# Substitutions in a minibinder against a Burkholderiaceae exported protein

A strand leucine, touched by side chains from two binder helices, was the most distinctive residue of the site on the target, an exported protein from Burkholderiaceae. The site also offered methionines, a polar turn and a pair of basic residues. All structures and changes in binding came from computation, not experiment.

Target sequence: MKTCFRAVVVSCAMATIAMPALAGGDMPGMNAGGATMSASNATLTDAEVKAIDAGRRLVTLKHGALDNIGMPPMTMAFKAGDAAMIPPLHVGDKVRVRVENVNGTLTIVKLVKRP

Starting minibinder, 94 residues: SEREARREERALIDEIVAELERRGVPSIALGGYSPREILEAIAASRHEAARWFLRFMLRYAREGRIDALRRLYRRFAEAFYNSEEAFLRAHLAQ

Here is the predicted structure of the unmutated complex.
């Protein structure tokens, strides 16, 4: 189903099309709001940074089981979902990560350094 | 065992290929290689992750999500060979 959308808009209105012209407003509103506390409950996996390739935005992790995607413990490189994750990292860092497989895009979506 | 792993990989490959043929998908990679050639090259890498990738490729093939299958293949090539081109050169190009 590739039809984006046929813009046969029956003049009803501008209403729903309220301009997202909240330009400048990344209205995170609640940047994640309190509804996210359950996520911290379950989904991070311990790992160690074994290599970093900043140019390709890859981080090699020796990681425990990634239960949310059914991956057993192993060492593998993953793409960082946010380039800002990479500058604070150093080889040898202990981290907790969440890796997601969304439509074949296998990506680190959360990364927190451990002491 | 290693023999069991190879049998599982072959079974996964056969199922993925059958599903792609049923859906009329002639290619999943650069260079005109058949899907079977690519999937067999993934198994031939002998990396412990190969079965995880093949299992998800089968799931995506069964769901008709061929773009997701292709992305996962490219992710494998990047993770273990640095690029799709390098993966292909290592296993298939002559």
């Amino acid at each position: 189903m590739k039809t984006c959308f046929r813009a046969v808009v029956v003049s009803c209105a501008m209403a729903t099309i309220a301009m997202p012209a909240l330009a400048g407003g990344d209205m995170p509103g609640m940047n994640a709001g309190g509804a996210t506390m359950s996520a911290s409950n379950a989904t991070l996996t311990d790992a160690e940074v074994k290599a970093i390739d900043a140019g390709r935005r890859l981080v090699t992790l020796k990681h425990g089981a990634l239960d949310n995607i059914g991956m057993p413990p192993m060492t593998m490189a993953f793409k960082a979902g946010d380039a800002a994750m990479i500058p604070p990292l150093h080889v040898g860092d202990k981290v907790r990560v969440r890796v997601e497989n969304v439509n074949g895009t296998l990506t680190i979506v959360k990364l927190v350094k451990r002491p | 065992s290693e023999r069991e792993a190879r049998r599982e990989e072959r079974a996964l490959i056969d199922e993925i290929v059958a599903e792609l043929e049923r859906r009329g998908v002639p290619s999943i990679a650069l260079g005109g290689y058949s899907p079977r050639e690519i999937l067999e090259a993934i198994a031939a890498s002998r990396h412990e992750a190969a079965r995880w990738f093949l299992r998800f490729m089968l799931r995506y093939a069964r769901e008709g999500r061929i773009d997701a299958l292709r992305r996962l293949y490219r992710r494998f090539a990047e993770a273990f060979y640095n690029s799709e081109e390098a993966f292909l050169r290592a296993h298939l190009a002559q």

Helices 3 and 4 of the binder met that leucine, Leu106, and the target's nonpolar Ile69, Met71, Met74 and Met76. With their adjoining loops, they also reached the target's turn from Asn101 to Gly104 and its basic Arg56 and Lys79. Each mutant was made from the best design so far and compared with it.

## 1. A49P

The A49P substitution decreased predicted affinity. Ala49, early in helix 3, had rested against target Met74, whereas the mutant could not be placed reliably. Proline restricts the backbone and may have distorted the start of the helix.

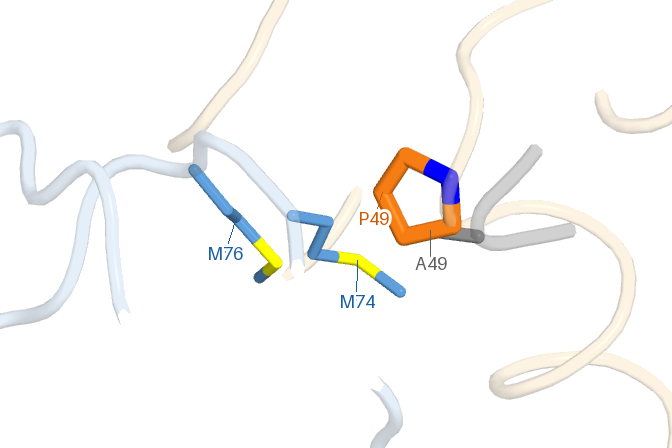
A49P beside target Met74 and Met76, with the old side chain gray, the new one orange and target residues blue. Throughout, dashed lines are the polar contacts of just the one model drawn; the discussion ignores those that don't recur across predictions.

## 2. A49F

With A49F, the modelled interaction became much weaker. No dependable binding geometry emerged, but a phenyl ring probably needed more room than the alanine methyl group had occupied beside target Met74.

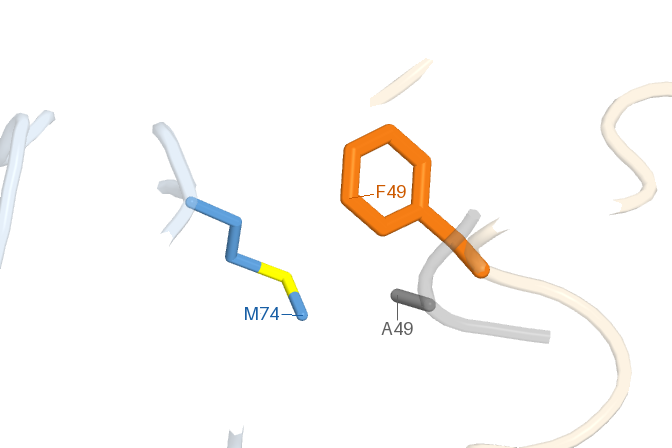
A49F beside target Met74.

## 3. E78R

E78R was predicted to impair binding. Glu78 in helix 4 had formed a salt bridge with target Lys79 and a backbone hydrogen bond to target Arg56. Arginine lost both and brought a positive charge near Arg56, suggesting repulsion. Binder Asn82 also lost contacts with Arg56, and binder Phe56 with target Ile69.

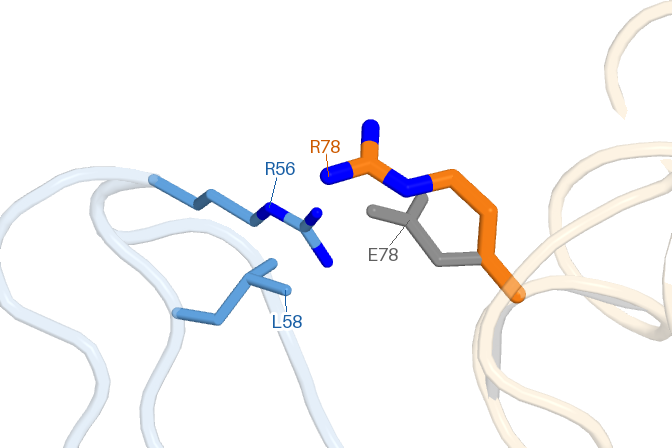
E78R near target Arg56 and Leu58, with the old binder laid onto the new pose.

## 4. W52V

Predicted affinity decreased sharply with W52V. Trp52 in helix 3 had lain against target Ile69, Met71 and Leu106 while hydrogen bonding to the backbone of Ile69 and Gly70. The mutant's placement was uncertain, plausibly because valine has neither the reach of the indole ring nor its hydrogen bond donor.

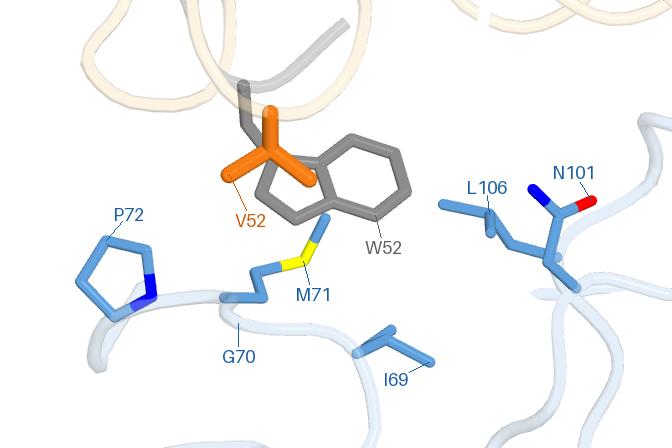
W52V among target Ile69, Gly70, Met71 and Leu106.

## 5. Y60N

Y60N was predicted to diminish binding. Tyr60 in helix 3 had covered target Asn103 and Gly104 and hydrogen bonded to Asn101 and the Gly104 backbone. Asparagine, although polar, was probably too short to span this turn, and the complex could not be modelled with confidence.

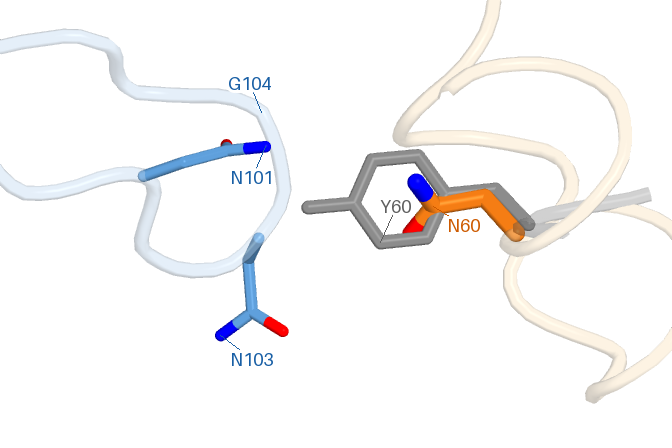
Y60N laid onto the earlier design's pose, beside target Asn101, Asn103 and Gly104.

## 6. E48K

The modelled interaction got weaker with E48K. Glu48, in the loop before helix 3, had touched target Met74, whereas lysine met target Pro72 in a shifted pose. Binder Phe56 and Asn82 lost their packing against target Ile69 and Arg56, respectively, so the cost may have been spread across the interface.

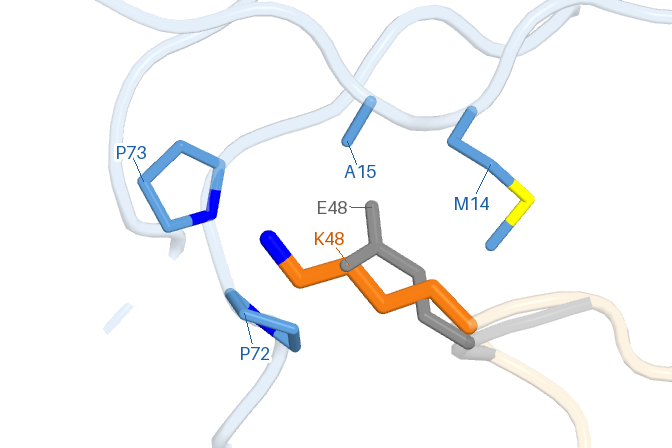
E48K near target Pro72 and Pro73, with the old binder laid onto the new pose.

## 7. R65N

R65N was predicted to improve binding and was carried forward. At this binder loop position, arginine and asparagine both hydrogen bonded to target Asn103, so the contacts did not explain the gain. A shorter side chain may have given up less freedom in making the bond.

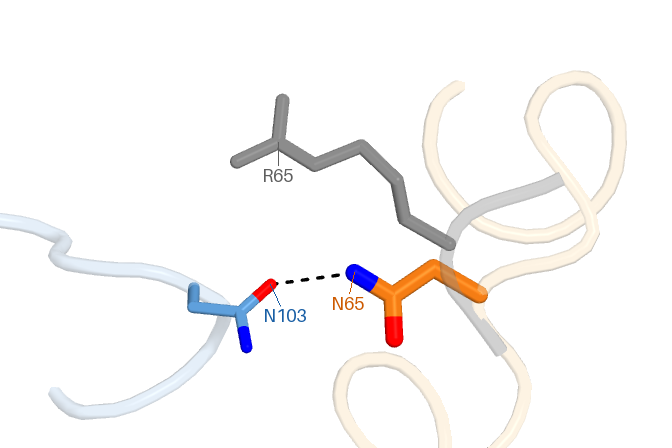
R65N beside target Asn103.

## 8. W52F

The W52F substitution was predicted to be highly damaging. Phenylalanine still touched target Ile69, Met71 and Leu106, and also met Gly70, but the hydrogen bond to the Ile69 backbone was gone. Together with the valine mutant, this suggested that the site favored tryptophan's ring NH, its larger surface, or both.

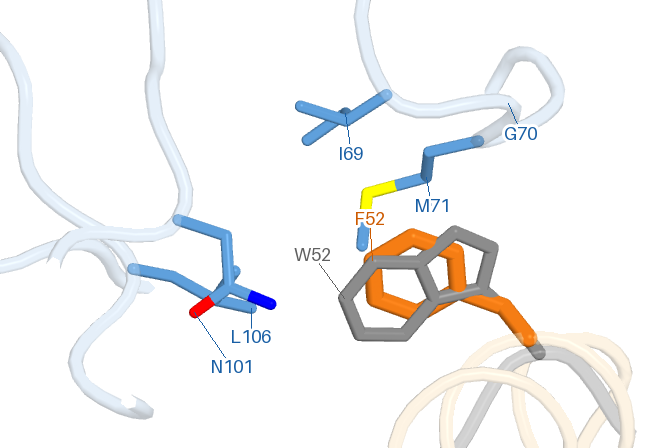
W52F among target Ile69, Gly70, Met71 and Leu106.

## 9. Y60T

Y60T greatly decreased predicted affinity. The mutant had no trustworthy pose in which to trace contacts. Threonine retains a hydroxyl but holds it close to the helix, presumably too far from target Asn101 and Gly104 to replace the bonds made by tyrosine.

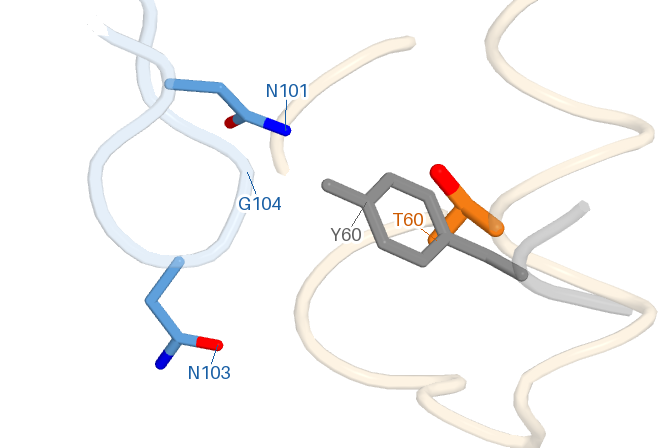
Y60T beside target Asn101, Asn103 and Gly104.

## 10. A68I

A much weaker modelled interaction followed from A68I. Ala68 in helix 4 had sat against target Asn103, and the mutant's position on the target was unresolved. Branched isoleucine may have crowded the turn where the helix approached it closely.

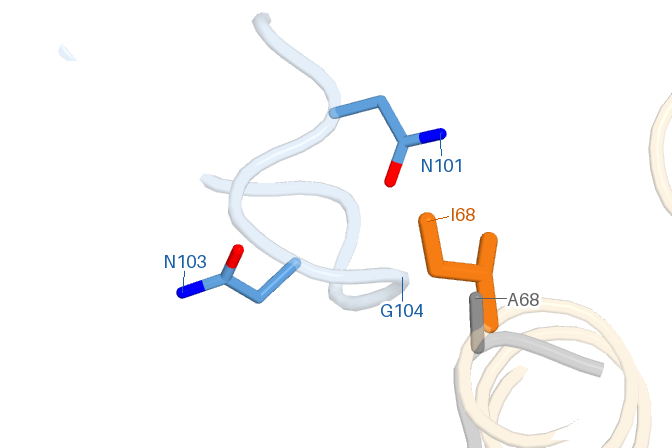
A68I beside target Asn101, Asn103 and Gly104.

## 11. F56E

Predicted affinity increased with F56E, which joined R65N in the best design so far. Phe56 in helix 3 had only grazed target Ile69 and Asn101, whereas glutamate hydrogen bonded to Asn101. Binder Glu78 also gained contact with target Leu58. An acceptor for the asparagine amide apparently served better here than a loosely engaged ring.

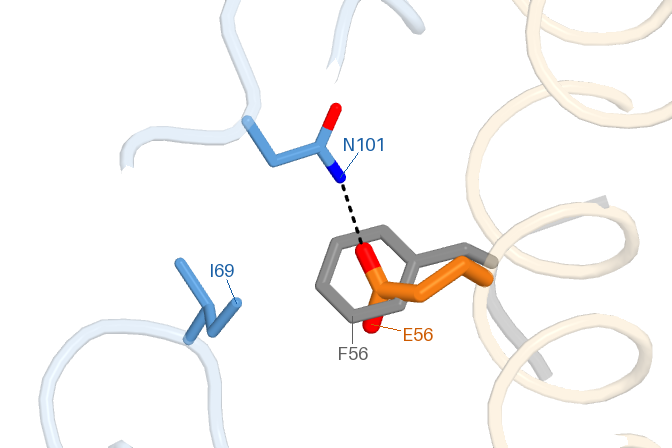
F56E beside target Ile69 and Asn101.

## 12. F53I

F53I was predicted to impair binding severely. Phe53 in helix 3 had bridged target Met76 and Leu106, but isoleucine merely brushed Met76. Binder Arg75 and Glu78 also lost contact with target Leu106 and Leu58, respectively. Hydrophobic character seemed insufficient without the length and flat face of the ring.

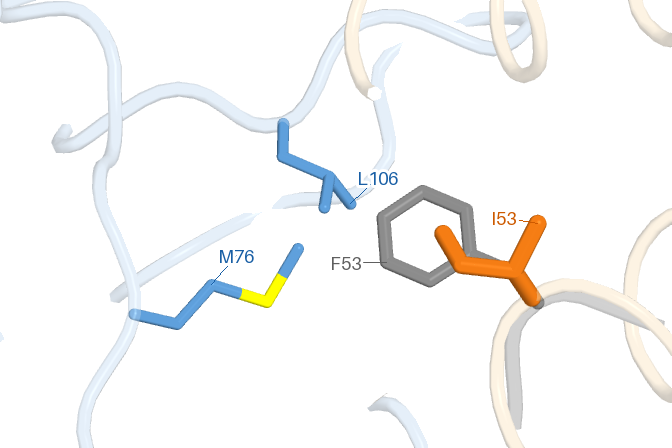
F53I beside target Met76 and Leu106.

## 13. R71Y

With R71Y, predicted affinity decreased steeply. Arg71 in helix 4 had lain along target Asn103 and Gly104 and hydrogen bonded to the Asn103 backbone. No reliable arrangement was found for the mutant, whose rigid ring may have been unable to follow the turn as arginine did.

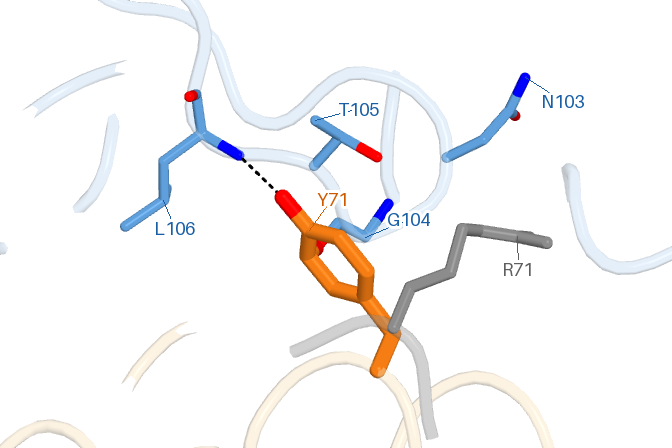
R71Y near target Asn103, Gly104, Thr105 and Leu106.

## 14. R71L

R71L made the modelled interaction weaker. Leucine kept the contact with target Gly104 but lost both the packing and the hydrogen bond at Asn103, and a new salt bridge from binder Glu78 to target Arg56 did not compensate. The retained contact may explain why leucine cost less than tyrosine.

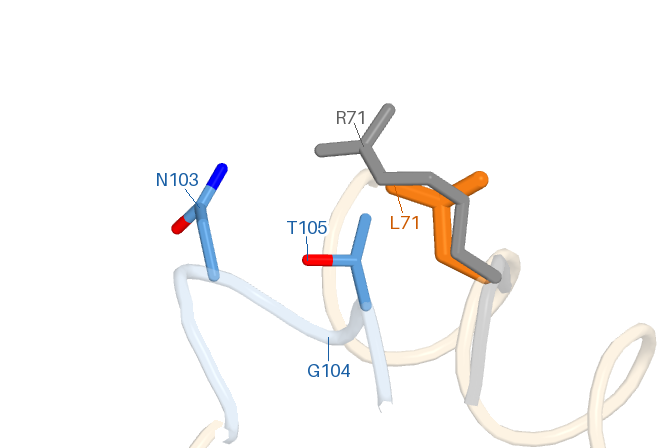
R71L near target Asn103, Gly104 and Thr105.

## 15. A68K

A68K was predicted to diminish binding greatly. Alanine had fitted against target Asn103, while the lysine mutant could not be positioned with any certainty. Since a flexible, charged residue fared as poorly as nonpolar isoleucine, size was the likelier problem.

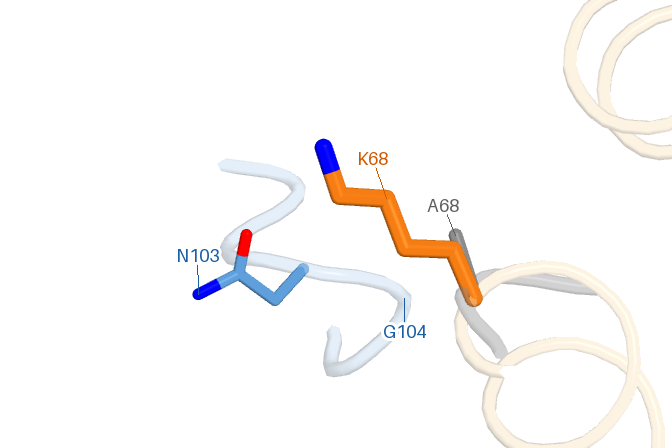
A68K beside target Asn103 and Gly104.

## 16. F53S

The modelled interaction became far weaker with F53S. Serine made no persistent contact with the target, giving up those of phenylalanine with Met76 and Leu106, and binder Glu78 parted from target Leu58. As with isoleucine, the smaller side chain probably left this nonpolar patch poorly covered.

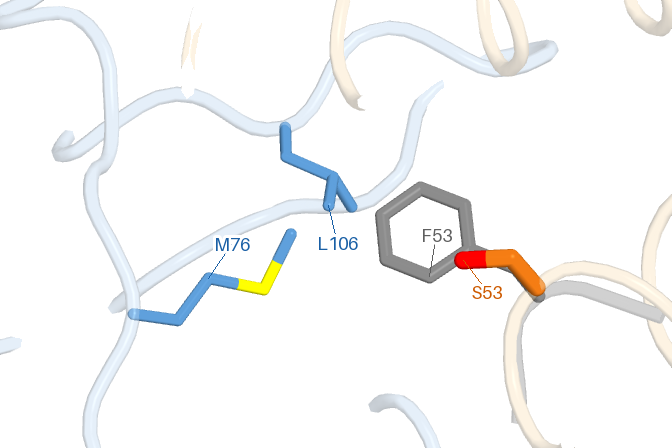
F53S beside target Met76 and Leu106.

## 17. R75F

R75F was predicted to boost binding and was retained. Arg75 in helix 4 had touched target Leu106, whereas phenylalanine reached target Phe78 and Thr105 as well. A backbone-to-backbone hydrogen bond also formed between binder Leu72 and target Gly104. The ring appeared to suit this largely nonpolar surface, although binder Tyr60 and Ala79 lost contact with target Asn103 and Met76, respectively.

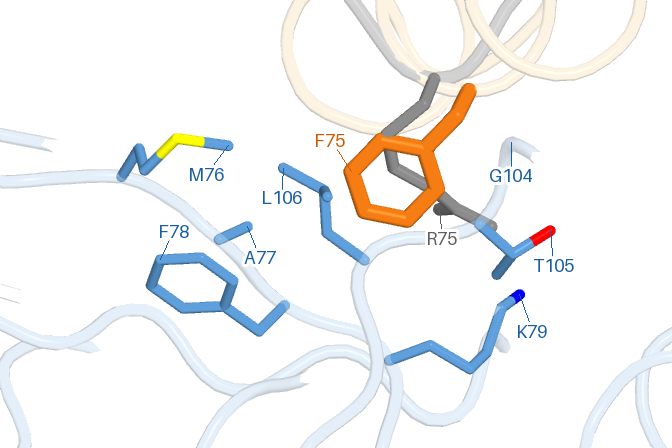
R75F among target Met76, Phe78, Thr105 and Leu106.

## 18. E78W

The E78W substitution was predicted to be damaging. Tryptophan kept the backbone hydrogen bond to target Arg56 and lay against Arg56, Leu58 and Lys79, but gave up the Lys79 salt bridge. Binder Leu72 lost its bond to target Gly104, and binder Phe75 its contact with target Phe78. Like E78R, this suggested a preference for negative charge.

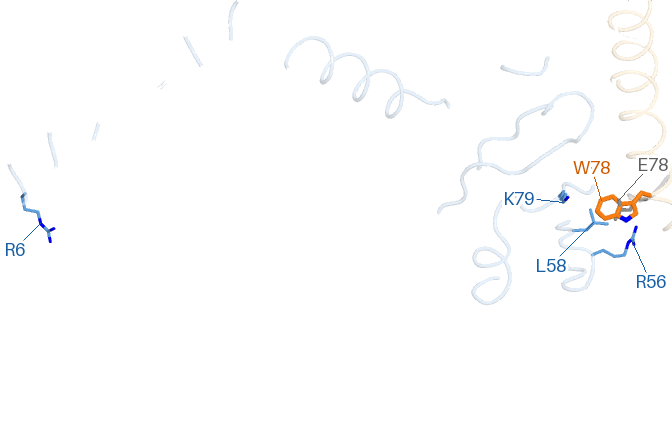
E78W near target Arg56, Leu58 and Lys79.

## The best design and the preferences of the site

The best design overall carried R65N/F56E/R75F, and its predicted binding was far stronger than that of the start, with a confidently modelled interface.

Final sequence: SEREARREERALIDEIVAELERRGVPSIALGGYSPREILEAIAASRHEAARWFLREMLRYAREGNIDALRRLYRFFAEAFYNSEEAFLRAHLAQ

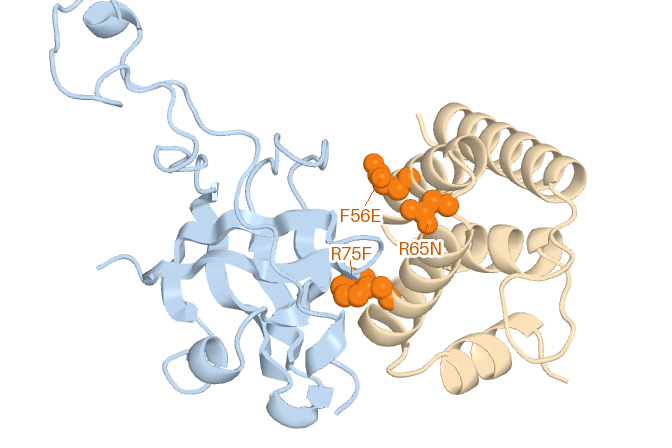
The final complex, with the target pale blue, the binder pale orange and the side chains of R65N/F56E/R75F as orange spheres.

The predictions favored aromatic binder residues around target Leu106. Tryptophan at position 52 combined nonpolar contact with a hydrogen bond to the target's Ile69 backbone, while phenylalanines at 53 and 75 extended the cover to target Met76 and Phe78, respectively.

At the target's turn from Asn101 to Gly104, they favored hydrogen bonding side chains of suitable reach: binder Glu56 and Tyr60 toward Asn101, and binder Asn65 and Arg71 toward Asn103. Glutamate was preferred at binder position 78, opposite target Lys79, and alanine at 49 and 68, where space appeared tight.

The changes to avoid, according to the predictions, were smaller side chains at binder positions 52, 53 and 60, added bulk at 49 or 68, proline at 49, leucine or tyrosine at 71, a reversed charge at 48, and loss of the negative charge at 78.